The target is a DUF6233 domain-containing protein from Streptomyces.

Target sequence: MNDSSTSRLDMLHFARRIAVQQVEQIDRWIAAEERRETGQAREAASRPPDPDWLIEMGLGGRDPVYVHIGGCHMAGKRSRGVDRDQALRAVTEGIDACPHCRPDTELRVLD

Starting nanobody, numbered sequentially along its chain: EVQLQESGGGLVQAGGSLRLSCAASGRTSAISEMGWFRQAPGKEREFVAEIIFRRGRTYYADSVKGRFTISRDNAKNTVYLQMNSLKPEDTAVYYCAAVLIDEPGIIYWGQGTQVTVSS

Predicted starting complex, target first:
């Protein structure tokens, strides 16, 4: 004969209710974390994009001396962002490829 | 770090020639390019010439093309500026400059050498 105030089935329903409350709390934490990650991604996306390619100008500021992959930390402050066609043309015209970031390999100029 | 010392400046008549030297010391194996700038009184410093060490490529300001030649002595870590057909407007303090491949954005300067071209 089951105790009318506390049956095994009632206890299982209570345990389920507690588990659901825990899932709901974890879901709230997940949603909050997703909002933080989305905000961070939107903030990063609103920054000007790094150029894919750089041309480093010489001391006179008018003559290209190196080609770099965008973001190369060896690129000097006199570097300017360029598109792929400009970087490719510079390498094929004999402007040196940076030995550290190897844009000639990435452009597939020779092989 | 790198230290640069210019020499070879002086007084010369128009149409004459001078050769400037710039000796580098310190971390000279890291130098990727060297060049020359000049500054006349009351004017901004202007580019004259440079040499890129990897392949020896040279570049010149339009005002000196055909008259000035930059060259390098690899064994001595020294660059030269041969200045021919000098004009009074070439009168300036000439500065040597160097850039190291592993210090982007930093230009090392010499103390300068005076070149005076009289008419």

The structures here are computed rather than measured, so every effect on binding is a prediction.

## Variant 1: Arg54Trp, Asp102Tyr

The starting binder cannot be placed reliably on the target, so its contacts are unknown. What happens when Arg54Trp in CDR2 and Asp102Tyr in CDR3 trade two charges for aromatic rings?

Result: Predicted binding is essentially unchanged. No reliable pose emerges, and the starting design remains the template for further mutations.

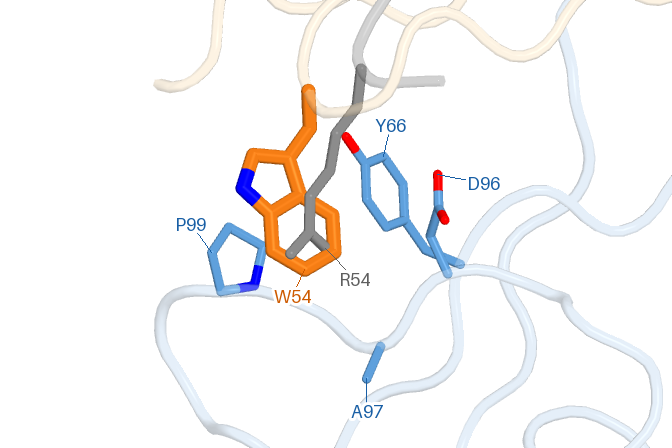
Arg54Trp, with the old side chain gray, the new one orange, and target Tyr66, Asp96, Ala97 and Pro99 blue. Each close-up shows one of several predicted models, with close polar atoms joined by dashes; a bond that most other predictions lack is treated as absent in the text.

## Variant 2: Gly35Leu, Ile101Val, Pro104Ala

Gly35Leu adds bulk in CDR1, while Ile101Val and Pro104Ala trim CDR3, all at positions without known contacts. How does this redistribution fare?

Result: It gives a predicted loss. With neither design reliably placed, contacts cannot explain why.

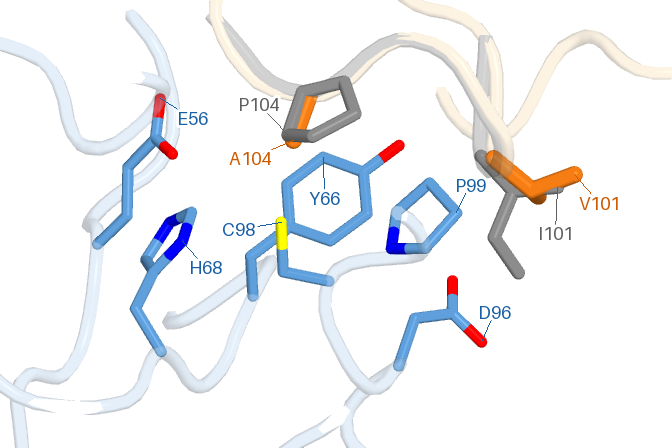
Pro104Ala and Ile101Val near target Tyr66, His68 and Pro99, with the old binder superimposed on the new pose.

## Variant 3: Arg54Leu, Ile101Phe

Still without contacts to go on, consider Arg54Leu in CDR2 and Ile101Phe in CDR3. What comes of removing a charge and adding a ring?

Result: A large predicted gain makes this the template. The binder now has a definite pose, with Leu54 against target Tyr66 and Asp96, and Phe101 against target Met74. Nonpolar packing probably helps, though neither mutation can be credited alone.

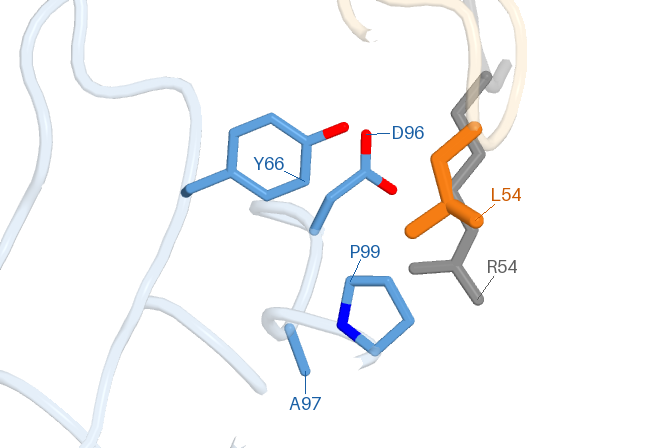
Arg54Leu beside target Tyr66, Asp96, Ala97 and Pro99.

## Variant 4: Glu33Pro, Arg55Pro

In CDR1, Glu33 forms a salt bridge with target Arg78 but lies near the target's like-charged Glu56. In CDR2, Arg55 packs and pairs its charge with target Asp96, and hydrogen-bonds to the backbone of target Gly94. What do Glu33Pro and Arg55Pro do?

Result: The predicted loss is large, and the pose becomes uncertain. Removing two salt bridges could be responsible, as could proline's constraint on the backbone.

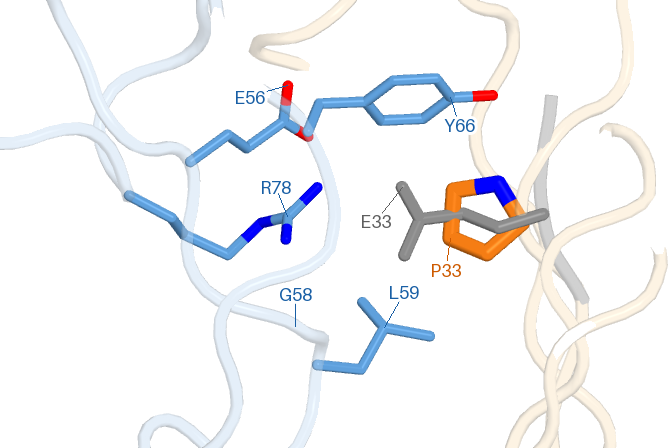
Glu33Pro, overlaid on the template's pose, near target Glu56 and Arg78.

## Variant 5: Gly35Tyr, Ile52Ala, Arg55Thr

Binder Gly35 grazes target Leu59, Ile52 in CDR2 rests on target Val65 and Tyr66, and Arg55 holds target Gly94 and Asp96. How do Gly35Tyr, Ile52Ala and Arg55Thr fare together?

Result: They bring a large predicted loss, with no dependable pose. Crowding at 35, reduced packing at 52 and the missing charge at 55 are all possible causes.

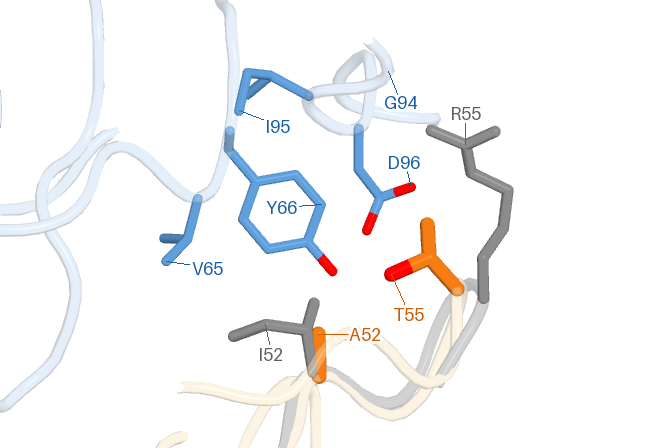
Arg55Thr and Ile52Ala, overlaid on the template's pose, near target Val65, Tyr66 and Asp96.

## Variant 6: Ser32Trp, Glu50Arg, Arg57Phe

Ser32 in CDR1 brushes target Tyr66. In CDR2, Glu50 lies against target Gly58 and Leu59, hydrogen-bonding to the latter's backbone, while Arg57 touches target Gly94 and bonds to its backbone. What follows from Ser32Trp, Glu50Arg and Arg57Phe?

Result: A large loss is predicted, and the binder's placement is unclear. The charge reversal or either new ring might disrupt the fit.

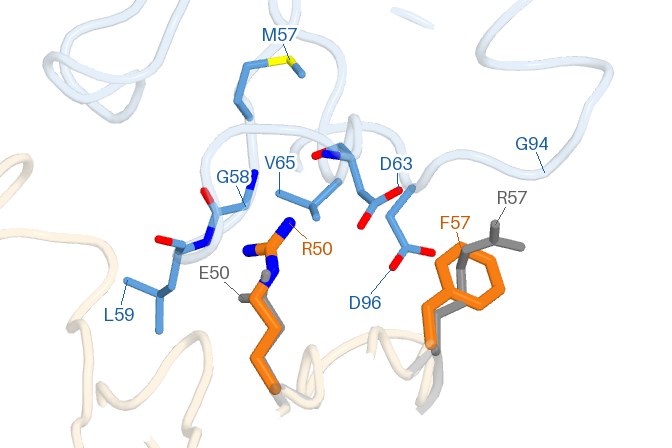
Glu50Arg and Arg57Phe, overlaid on the template's pose, near target Gly58, Leu59 and Gly94.

## Variant 7: Ile52Val

Ile52Val takes one carbon from the side chain resting on target Val65 and Tyr66. Does that carbon matter?

Result: The prediction holds steady, and the template keeps Ile52. Valine reaches both target residues, so the extra carbon appears dispensable.

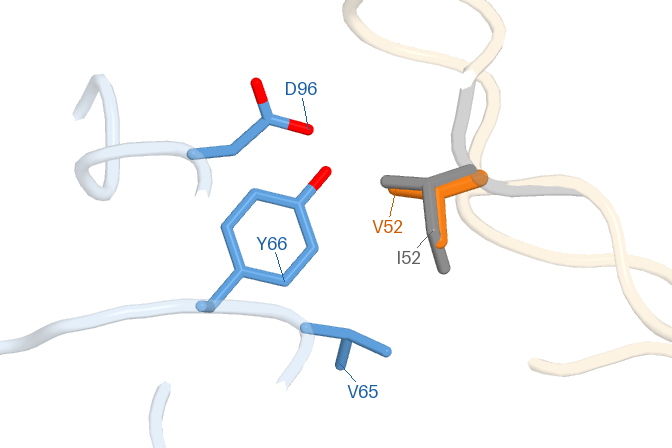
Ile52Val beside target Val65, Tyr66 and Asp96.

## Variant 8: Ile52Arg

Ile52Arg puts a long, charged side chain where isoleucine meets target Val65 and Tyr66. How does the interface respond?

Result: It suffers a large predicted loss and no longer has a clear pose. Since valine is tolerated, this patch probably prefers a compact, nonpolar partner.

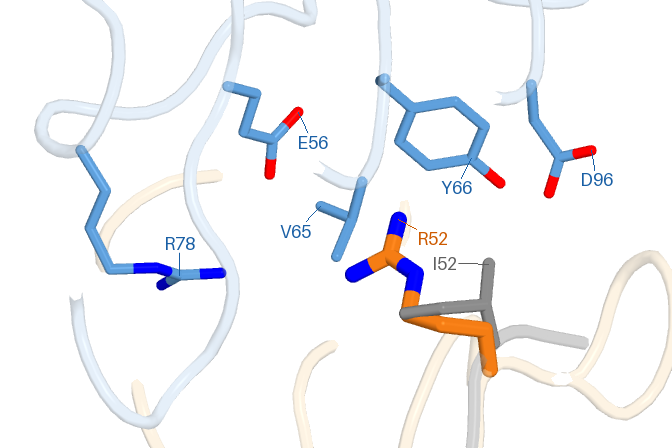
Ile52Arg with target Val65, Tyr66, Arg78 and Asp96.

## Variant 9: Tyr59Lys

The binder's Tyr59, in CDR2, lies on target Asp63 and Val65 and hydrogen-bonds to the backbone of target Pro64. What does Tyr59Lys do so near an aspartate?

Result: It produces a large predicted loss, leaving the pose unresolved. Any charge attraction apparently fails to replace the ring's packing and the hydrogen bond.

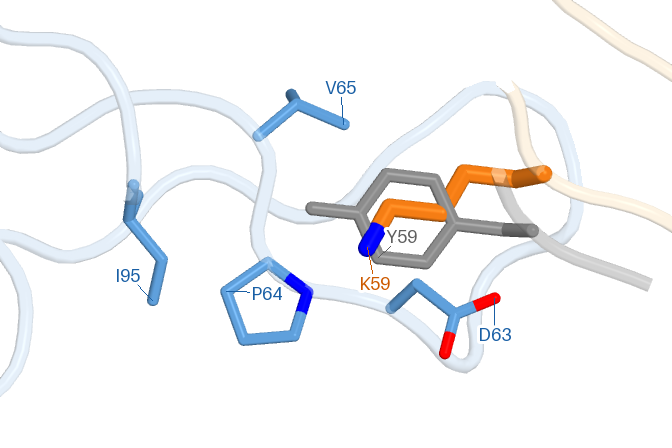
Tyr59Lys beside target Asp63, Pro64 and Val65.

## Variant 10: Ser32Gly

Binder Ser32 makes only glancing contact with target Tyr66. What if Ser32Gly removes the side chain?

Result: The change is neutral in the prediction and is not kept. Glycine still skims target Tyr66, while binder Leu54 loses its packing on that ring, seemingly at little cost.

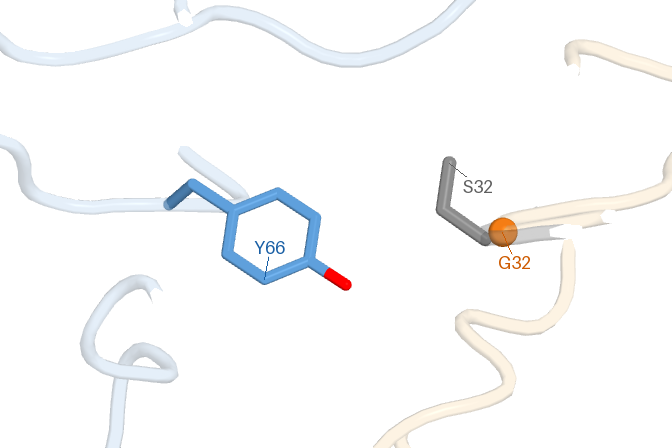
Ser32Gly beside target Tyr66.

## Variant 11: Val99Leu

Val99 in CDR3 only just reaches target Leu59 and Arg78. What does the longer side chain of Val99Leu bring?

Result: The outcome is a predicted loss. Leu99 does pack against target Leu59, but binder Glu33 loses its salt bridge to target Arg78, and binder Pro104 leaves target Gly76. The added bulk may gain one contact by displacing others.

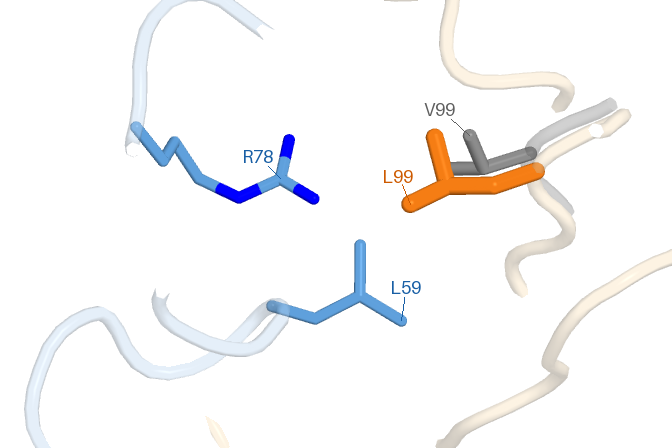
Val99Leu with target Leu59 and Arg78.

## Variant 12: Tyr59Trp

Tyr59Trp keeps an aromatic residue where tyrosine meets target Asp63, Pro64 and Val65. Are the two rings interchangeable?

Result: No, the predicted loss is large and the pose unreliable. Taken with the lysine variant, this suggests that the site depends on tyrosine's particular shape and hydroxyl.

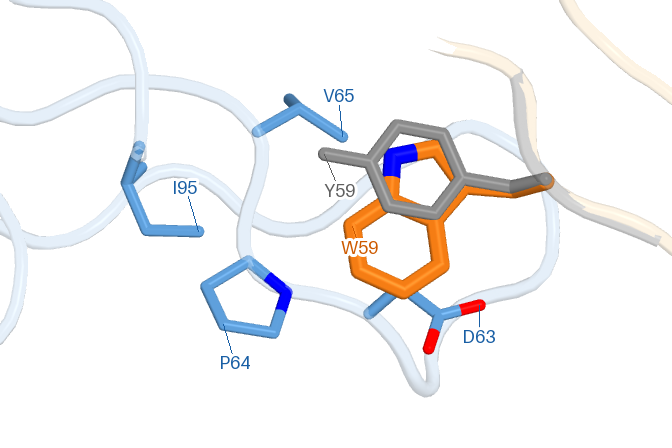
Tyr59Trp, overlaid on the template's pose, near target Asp63, Pro64 and Val65.

## Variant 13: Glu50Val

Binder Glu50 contacts target Gly58 and Leu59, with a hydrogen bond to the leucine's backbone. How does Glu50Val suit that nonpolar neighbor?

Result: A large predicted loss follows, with no settled pose. Valine is shorter and its side chain cannot hydrogen-bond, which probably outweighs any hydrophobic benefit.

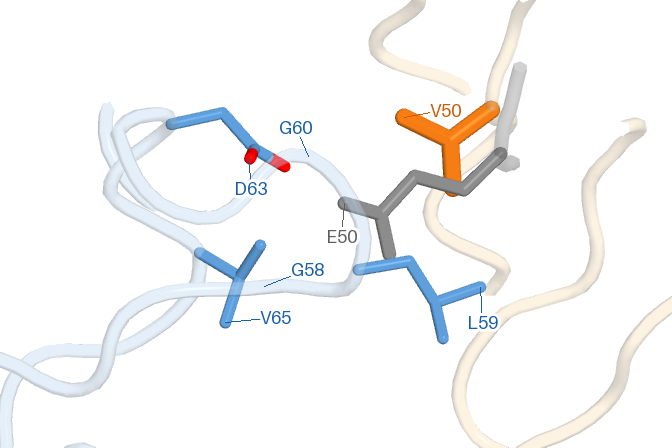
Glu50Val near target Gly58, Leu59 and Gly60.

## Variant 14: Glu50Leu, Arg55Gln, Val99Trp

Binder Glu50 bonds to target Leu59, Arg55 pairs with target Asp96, and Val99 lightly touches target Leu59 and Arg78. Where do Glu50Leu, Arg55Gln and Val99Trp lead?

Result: They lead to a large predicted loss and an undefined pose. Earlier single mutations suggest that positions 50 and 99 are sensitive, but these three effects cannot be separated.

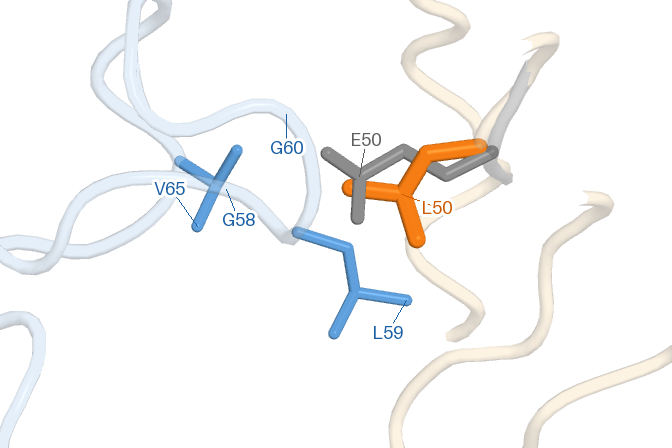
Glu50Leu, overlaid on the template's pose, near target Gly58, Leu59 and Gly60.

## Variant 15: Gly105Asp

Gly105 in CDR3 has no consistent contact with the target. What happens when Gly105Asp gives it an acidic side chain?

Result: The predicted gain is large, and this becomes the template. Asp105 packs against target Gly76 and Lys77 and hydrogen-bonds to the lysine's backbone. It likely anchors CDR3 to this positively charged loop, although no salt bridge appears.

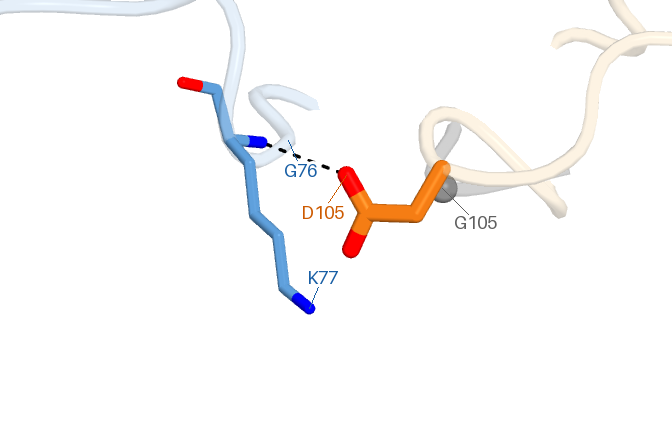
Gly105Asp beside target Gly76 and Lys77.

## Variant 16: Glu33Thr

Binder Glu33 is attracted to target Arg78 and sits near target Glu56. What is the balance when Glu33Thr removes its charge?

Result: Predicted binding stays level, so the template stands. Thr33 and binder Val99 both now pack against target Leu59. That packing and the relief of repulsion may offset the lost salt bridge.

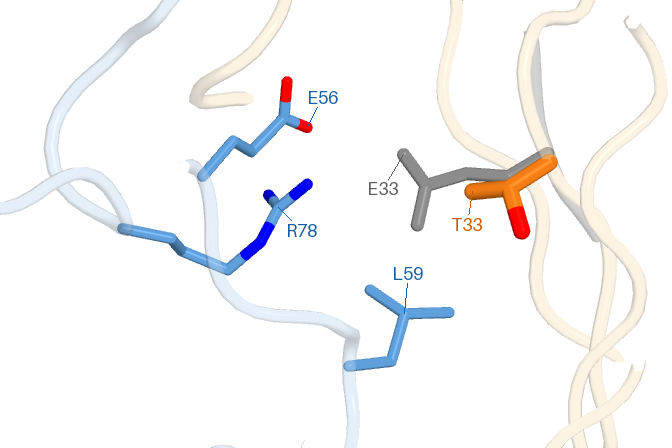
Glu33Thr with target Glu56, Leu59 and Arg78.

## Variant 17: Ser32Ala, Glu33Thr, Ile52Val

Binder Ser32 grazes target Tyr66, Glu33 pairs with target Arg78, and Ile52 covers target Val65 and Tyr66. What do Ser32Ala, Glu33Thr and Ile52Val add up to?

Result: Together they give a predicted gain, and all three enter the template. Ala32 packs against target Tyr66 and hydrogen-bonds to it through its own backbone, Thr33 meets target Val65, and Val52 keeps isoleucine's partners.

Elsewhere, binder Arg57, Tyr59 and Val99 gain packing on target Ile95, Pro64 and Leu59 respectively, while Phe101 leaves target Met74. Smaller side chains may let the surfaces settle closer. Ser32Ala is not tested alone, so the gain belongs to the combination.

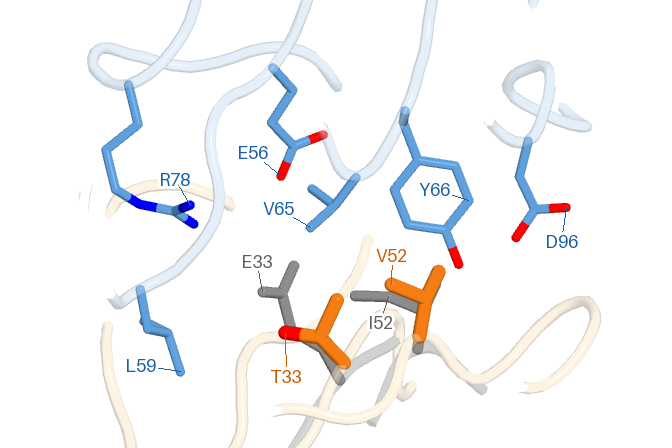
Ile52Val and Glu33Thr with target Leu59, Val65, Tyr66 and Arg78.

## Variant 18: Pro104Arg

Pro104 in CDR3 lies along target Met74, Ala75 and Gly76, and its backbone hydrogen-bonds to target Arg78. How does Pro104Arg compare?

Result: It shows a large predicted loss. Arg104 keeps these contacts except with Gly76, and adds packing and a salt bridge with target Glu56. The contacts hardly explain so large a drop; perhaps proline's rigidity holds the loop in shape.

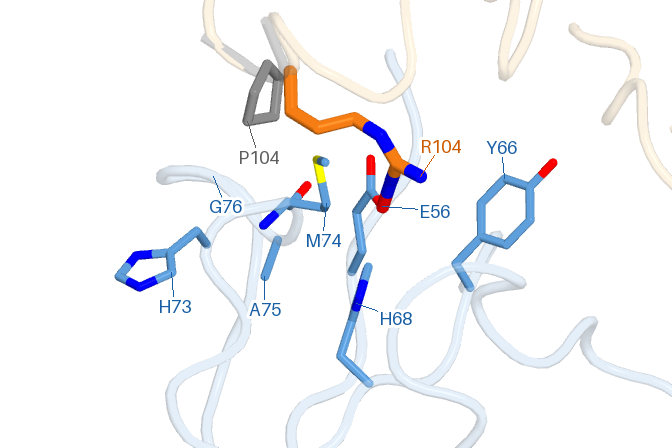
Pro104Arg with target Glu56, Met74, Ala75 and Gly76.

## Variant 19: Ala32Pro

Binder Ala32 engages target Tyr66 through packing and a backbone hydrogen bond. What does stiffening CDR1 with Ala32Pro do?

Result: A loss is predicted. Pro32 scarcely reaches target Tyr66 and the hydrogen bond disappears, possibly because proline lacks an amide hydrogen or bends the loop. Binder Thr33, Tyr59 and Val99 lose packing on target Val65, Pro64 and Leu59 respectively, though Phe101 regains target Met74.

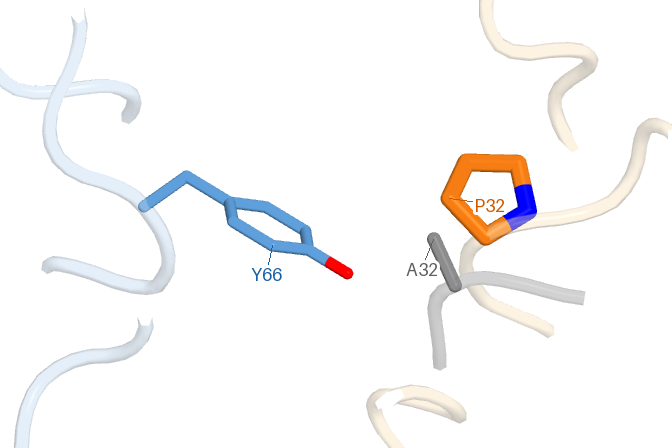
Ala32Pro beside target Tyr66.

## What does this target want?

The best design is variant 17, a large predicted gain over the start, with a confidently modeled interface. It carries Ser32Ala, Glu33Thr, Ile52Val, Arg54Leu, Ile101Phe and Gly105Asp.

Final sequence: EVQLQESGGGLVQAGGSLRLSCAASGRTSAIATMGWFRQAPGKEREFVAEIVFLRGRTYYADSVKGRFTISRDNAKNTVYLQMNSLKPEDTAVYYCAAVLFDEPDIIYWGQGTQVTVSS

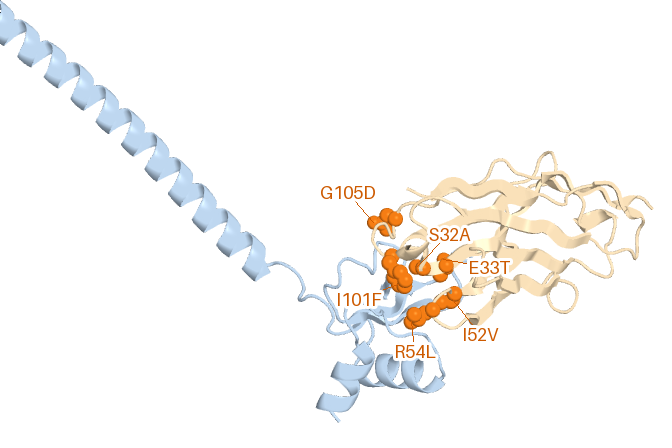
The final complex, with the target pale blue, the binder pale orange and side chains that differ from the start as orange spheres.

The predictions favor uncharged packing around target Val65 and Tyr66, supplied by the binder's compact Ala32, Thr33 and Val52 and its larger Leu54 and Phe101. Target Leu59 takes a second nonpolar group, binder Val99, Ile107 and framework Phe37, with framework Phe47 against target Gly60.

They also favor specific polar partners. Binder Glu50, Tyr59, Arg55 and Asp105 hydrogen-bond to the target backbone at Leu59, Pro64, Gly94 and Lys77 respectively, and Arg55 adds a salt bridge to target Asp96. Proline is preferred over arginine at binder position 104, along target Met74 to Gly76.

On the binder, the predictions argue against a long, charged residue at 52, extra bulk at 99, proline at 32, and replacing Glu50 or Tyr59. They favor adding contacts while preserving the existing fit, since even a new salt bridge can come with a predicted loss.